The target was an acylphosphatase from an unclassified Rickettsiales bacterium: MIRKRRNLKCTIFGKVQGVGFRAWVRKNAIKKNIYGWVMNNENGTVELEANGNDYELEGFLDDLKKGSFFSTVKKVEYKYIKFRKLDNFKIVTN

The starting binder was a nanobody of 113 residues: DVQLQASGGGSVQAGGSLRLSCVASQNILSFQGMGWYRQVPGSQRERVALITNEVPIYAGSVEGRFTISRDNAKNSIYLQMNNLKPEDSAVYYCRAAGNPAYWGQGTQVTVSS

Folding the sequences together gives this model.
């Protein structure tokens, strides 16, 4: 039985902008069959929304806490939010 | 030169609703995204809602209360603001993504307790 998909909202603190972090996040999301988006916030954090099943999201969250080689992740704030359908994982510029 | 014209602001009591409109002088599909920002005097502008192709993105403080939408035929985006709170009082600006970004003139929203 396939687990229901849920939506996760994250804010990532640390040295996470200007170091290829969003591209790394997208690559990991696609690998885990996660849909959604990631963008830089003006306050230096990275924000994302991820749709996946519990197994996929738990693995993805673990990856985010470790971060990429060139990033330093100090904290990941997250919460589960109301389900909504999301497109293939993309980087959002504003 | 792109022009964005924002309207729909006004005064309401807490719990009330307002709908903001922003009309662009050119086809809004040509932008990478459009959105609403707000500013209280003495503070930086903050992102309220962003709409890219199909996916709206909201600030946490407004999620569940505000809805951004797009009407391509009218070259417009809208912000439906429900259950307004005094802390929502600000000048609201329409923005189109670009280099440079394009900004509307703003519309005042005032929410009294």
């Amino acid at each position: 039985m396939i687990r229901k998909r849920r939506n996760l909202k994250c804010t990532i603190f640390g040295k996470v902008q200007g170091v290829g972090f969003r591209a790394w996040v997208r690559k990991n999301a696609i690998k885990k069959n996660i849909y959604g988006w990631v963008m830089n916030n003006e306050n230096g954090t990275v924000e994302l929304e991820a749709n996946g099943n519990d197994y996929e999201l738990e693995g993805f969250l673990d990856d985010l806490k470790k971060g990429s080689f060139f990033s330093t992740v100090k904290k990941v704030e997250y919460k589960y939010i109301k389900f909504r359908k999301l497109d293939n994982f993309k980087i959002v510029t504003n | 030169d792109v022009q964005l014209q924002a309207s729909g602001g006004g005064s309401v009591q807490a719990g009330g609703s307002l709908r903001l409109s922003c009309v662009a002088s050119q086809n809004i599909l040509s932008f990478q995204g459009m959105g609403w920002y707000r500013q209280v005097p003495g503070s930086q502008r903050e992102r309220v809602a962003l709409i890219t192709n199909e996916v709206p993105i909201y600030a946490g403080s407004v999620e569940g209360r505000f809805t951004i939408s797009r009407d391509n035929a009218k070259n417009s985006i809208y912000l439906q603001m429900n259950n307004l709170k005094p802390e929502d009082s600000a000048v609201y600006y329409c923005r189109a993504a670009g280099n440079p970004a394009y900004w509307g003139q703003g519309t005042q929203v005032t929410v009294s307790s």

The site took in the target's strand residues K9, W37, M39, N41, E47, K90 and V92, along with loop residues E42, R84, L86, T93 and N94, the end of the chain shown. None of these nanobodies was made or tested, so every structure and outcome here is a prediction. Numbering runs sequentially along each chain, with no antibody scheme, and each mutant was compared with its parent, the best design up to that point.

We begin with I57D, in the nanobody's CDR2. The starting design had no reliable placement on the target, so I57 had no known partners. Predicted binding was reduced. The mutant could not be placed reliably either, leaving no contacts to explain the result.

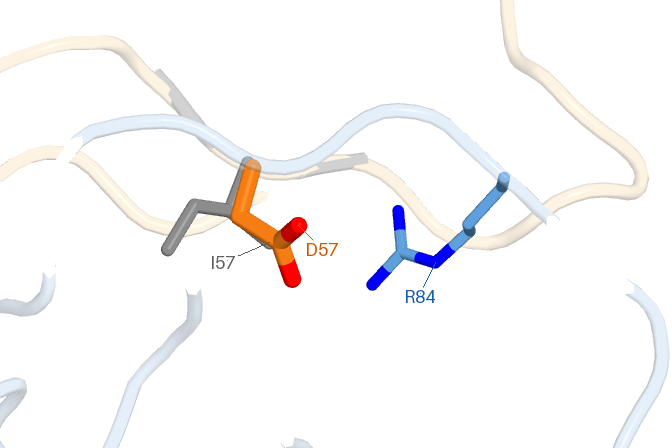
I57D near target R84, with the old binder laid onto the new pose; in the close-ups, old side chains are gray, new ones orange and target residues blue. These views use one predicted model apiece and draw its polar contacts as dashes; a bond that most other predictions lack is treated as absent in the text.

I57F/Y58E changed two neighboring CDR2 residues, neither with established contacts. This mutant was predicted to bind worse. Its position remained uncertain, and the effects of the new ring and the new charge could not be separated.

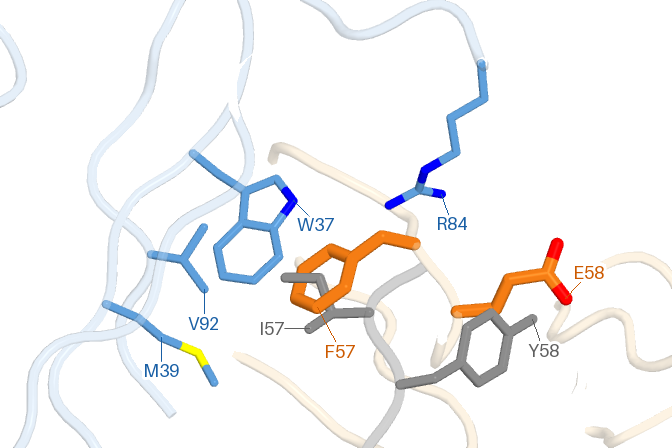
I57F/Y58E with target W37, M39, R84 and V92.

In CDR3, R95Q replaced an arginine, also without known partners, with a shorter, neutral side chain. Computed binding went down. Again, no dependable structure emerged to show why.

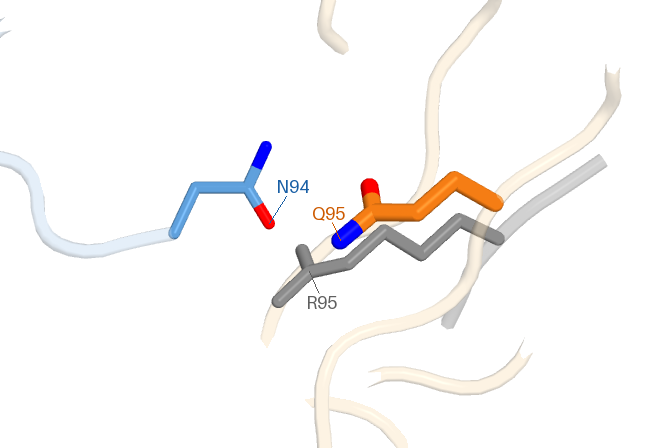
R95Q with target N94.

Back in CDR2, L50P put proline in place of a leucine whose contacts were likewise unknown. The modelled interaction got weaker, and the placement stayed unresolved. Proline restricts the backbone and removes its amide hydrogen, but any such cost here was conjecture.

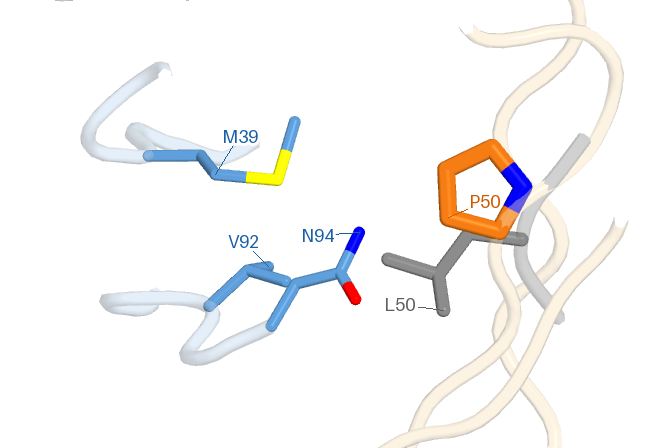
L50P with target M39, V92 and N94.

G33T/A101K enlarged two small residues, one in CDR1 and one in CDR3, neither with a defined place against the target. This mutant was expected to be a much stronger binder, and it became the parent. The nanobody now settled into a definite position, with T33 hydrogen bonding to the backbone of target T93 and K101 making no lasting contact. Threonine offers a hydroxyl and restrains a loop more than glycine does, which made it the more plausible contributor, but neither substitution was tried alone.

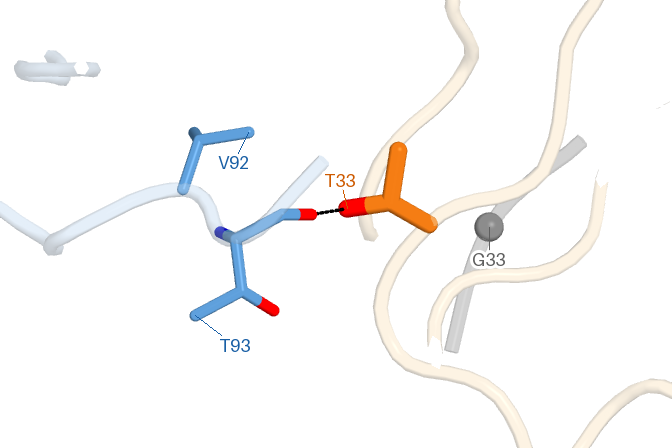
G33T with target V92 and T93.

Next door in CDR1 came Q32I. The parent's glutamine hydrogen bonded to the backbone of target I91 and T93, and made a further hydrogen bond with T93. Predicted binding was reduced. Isoleucine held no steady contact, probably because a hydrocarbon side chain had nothing to offer those polar groups.

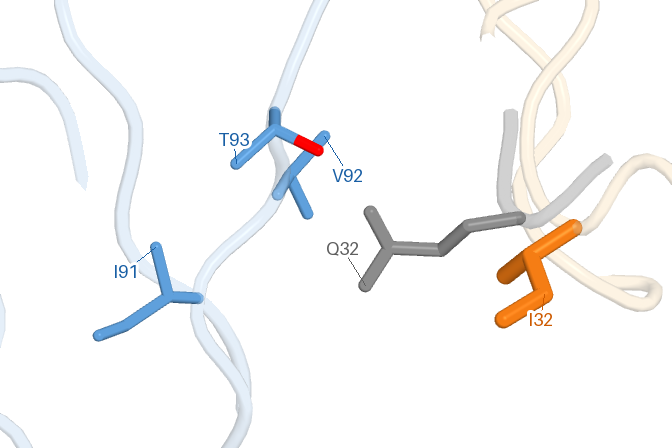
Q32I with target I91, V92 and T93.

L50Y put an aromatic ring where the nanobody's leucine rested against target M39. The modelled interaction got much weaker, and the complex lost its defined arrangement. A flexible methionine pairs well with leucine, and the larger, stiffer tyrosine may not have fitted the same space.

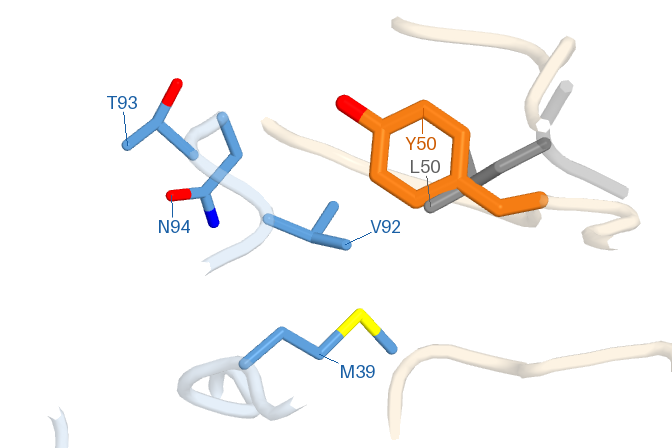
L50Y with target M39, V92, T93 and N94.

V55T/I57L made two conservative substitutions in CDR2. V55 only grazed target W37, R84, L86 and D87, while I57 lay against W37. Computed binding fell sharply, and the nanobody could no longer be placed with confidence. Either the added hydroxyl or the altered branching might have disturbed the fit around the tryptophan.

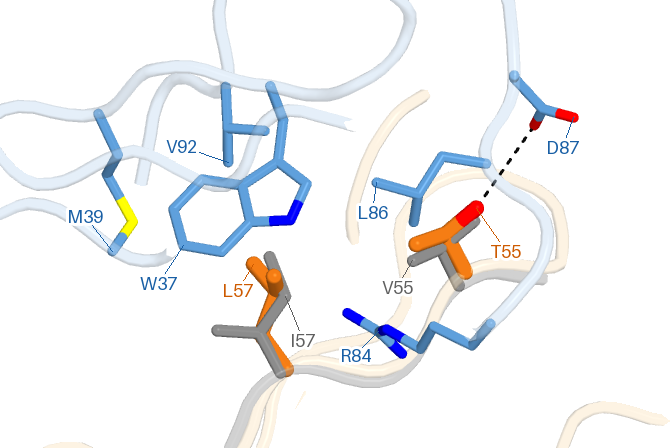
V55T/I57L with target W37, M39, R84, L86, D87 and V92.

L50G/R95K touched both CDR2 and CDR3. In the parent, L50 covered target M39, and R95 hydrogen bonded to the backbone of target N94. The mutant was predicted to bind far worse, with no settled position. Glycine leaves no side chain for packing, and lysine keeps arginine's charge without its broad hydrogen-bonding group, so either could have been responsible.

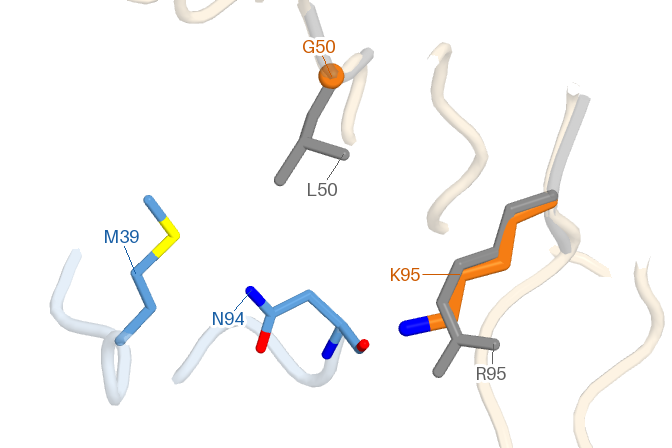
L50G/R95K with target M39 and N94, the mutant laid onto the parent's pose.

L50N exchanged that same leucine on target M39 for a polar residue of similar size. It was expected to be a weaker binder. The nanobody sat differently, with N50 hydrogen bonding to target E42. That bond apparently did not make up for the original arrangement. Taken together, the mutants at position 50 suggested a need for both leucine's shape and its nonpolar surface.

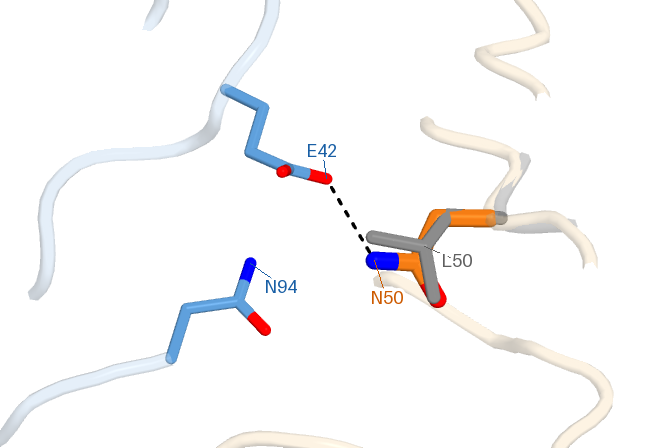
L50N with target E42 and N94, the old binder laid onto the new pose.

I57L was then tried alone, replacing the isoleucine against target W37 with its isomer. The modelled interaction got far weaker, and no reliable placement survived. This substitution was therefore enough to account for the loss in V55T/I57L, leaving the effect of V55T unknown. Size and hydrophobicity hardly changed, so isoleucine's branching close to the backbone probably mattered.

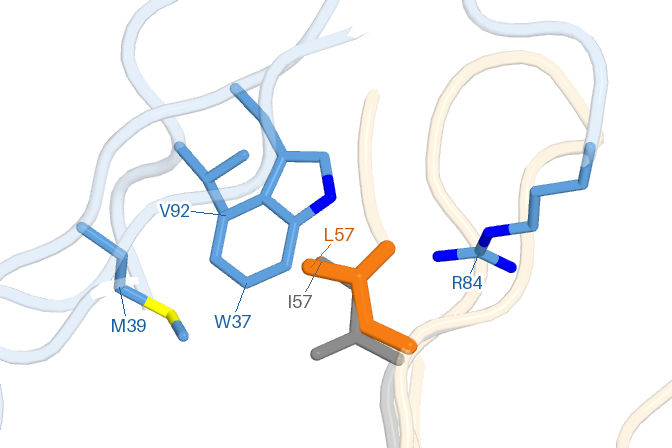
I57L with target W37, M39, R84 and V92.

P56Q replaced a CDR2 proline whose backbone hydrogen bonded to target R84. Predicted binding was improved, and this mutant took over as the parent. Q56 kept the backbone bond, and the differences appeared elsewhere. The nanobody's framework Y37 gained a hydrogen bond to target N94, L50 now also packed against N94, and I57 reached target V92, while framework R47 left target M39. Removing the proline ring may have let CDR2 settle more closely onto the surface.

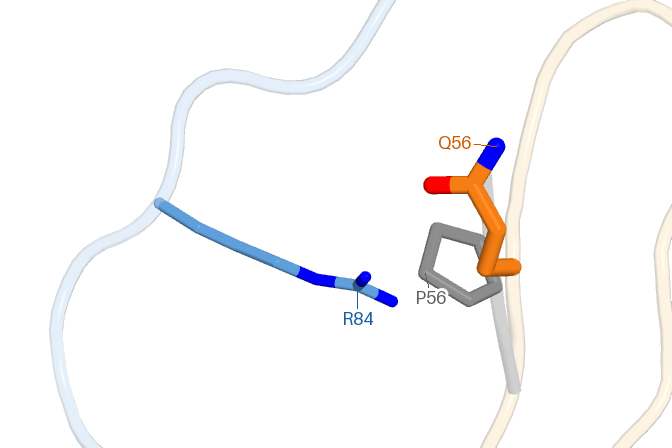
P56Q with target R84.

F31L trimmed a CDR1 phenylalanine that had no persistent contact with the target. Computed binding went up, and the substitution was carried forward. L31 made no steady contact either, but T33 now nestled against target N94, while Q32 lost its hydrogen bonds to target I91 and T93. A small rearrangement of CDR1 was plausible, although the contacts did not really explain the gain. Evidently the Q32 bonds were dispensable in this setting.

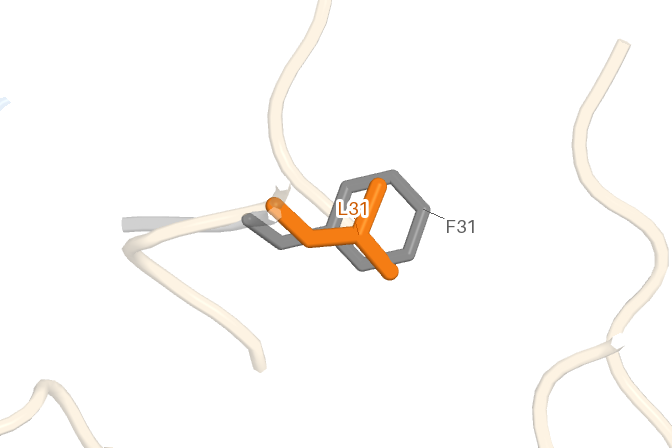
F31L, with no target residue close enough to be drawn.

Q56L/Y58E altered the residues on either side of I57. Q56 held target R84 through its backbone, and Y58 just brushed target K9. The pair was predicted to bind worse. L56 preserved the backbone bond, but E58 found no stable partner, even in that lysine. The nanobody's R47 came close to the like charge of K9, and T33 lost its packing against target N94, though V55 gained contact with target V92. Repulsion and the looser CDR1 contact may have outweighed that gain, but neither substitution could be singled out.

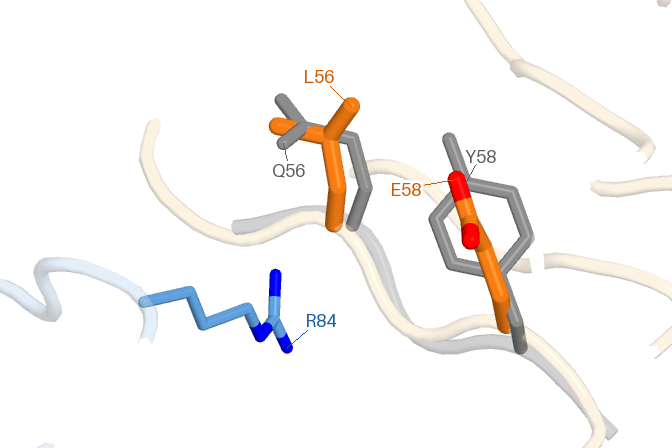
Q56L/Y58E with target R84.

T33Q/I57A lengthened one side chain and shortened another. T33 bonded to the backbone of target T93 and lay against N94, while I57 by now touched target W37, M39 and V92. The mutant was expected to be a far weaker binder and had no dependable placement. Alanine probably left that nonpolar patch uncovered, and glutamine may have been too long for threonine's close contact, though their shares were unknown.

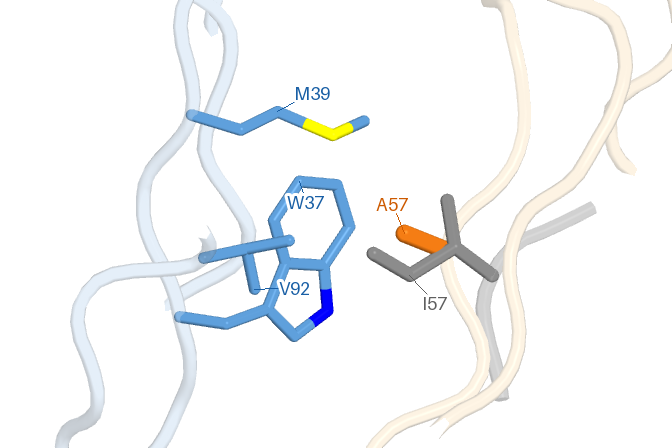
I57A with target W37, M39 and V92.

T33R/I57F put bulkier residues at the same two positions, in place of the threonine against target T93 and N94 and the isoleucine on W37, M39 and V92. Predicted binding was greatly reduced, and the arrangement again became uncertain. Crowding at either position was possible. The result agreed with a need for a particular shape at 57, but the arginine alone might have caused it.

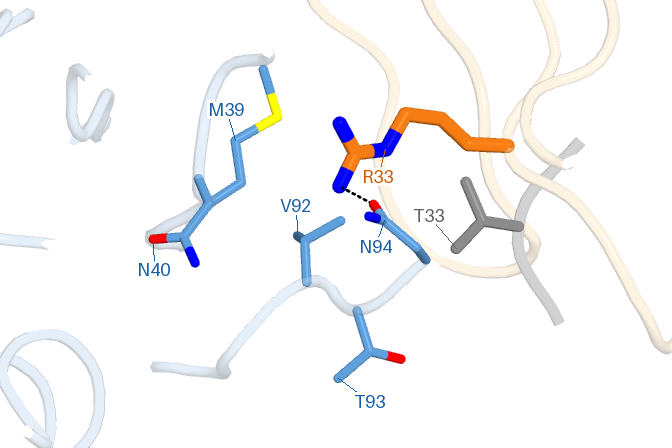
T33R with target M39, N40, V92, T93 and N94.

The best design overall carried F31L/G33T/P56Q/A101K. It had a confidently modelled interface and was expected to be a much stronger binder than the starting nanobody.

Its sequence was: DVQLQASGGGSVQAGGSLRLSCVASQNILSLQTMGWYRQVPGSQRERVALITNEVQIYAGSVEGRFTISRDNAKNSIYLQMNNLKPEDSAVYYCRAAGNPKYWGQGTQVTVSS

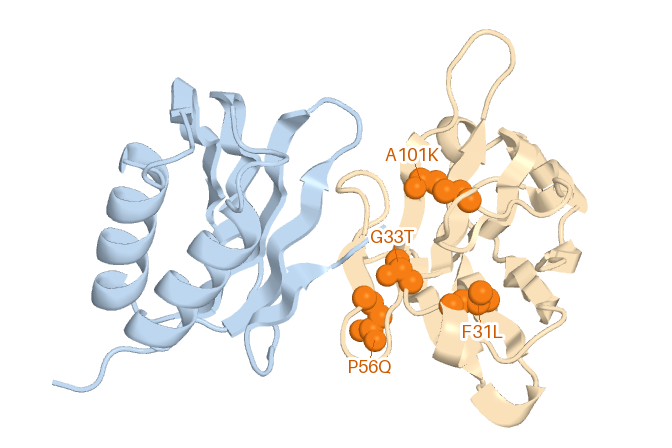
The whole final complex, with the target pale blue, the binder pale orange and the side chains that differ from the start shown as orange spheres.

So what did this target want from a binder? The predictions favored well-fitted aliphatic side chains over its nonpolar patch of W37, M39 and V92. The nanobody's I57 touched all three, with L50 on M39 and V55 on W37. Every mutant that replaced L50 or I57 was predicted to bind worse, even when isoleucine merely became leucine.

At the target's chain end, the models favored hydrogen-bonding partners backed by close packing. The nanobody's compact T33 bonded to the backbone of target T93, its Y37 and R95 bonded to target N94, and its T33, L50, R95 and A97 packed around that asparagine. Complementary charges completed the interface: nanobody R47 formed a salt bridge with target E47 and a hydrogen bond with N41, and nanobody E54 paired with target K90. Y37, R47, E54 and A97 were never varied, so their importance rested on the modelled contacts alone.

Beside the interface, the predictions preferred leucine to phenylalanine at nanobody position 31, and glutamine to proline at 56, where the backbone met target R84. They argued against reshaping or adding polarity at 50 and 57, replacing R95, or putting isoleucine at 32. Less certainly, since these changes came only in pairs, they also discouraged long side chains at 33 and glutamate at 58.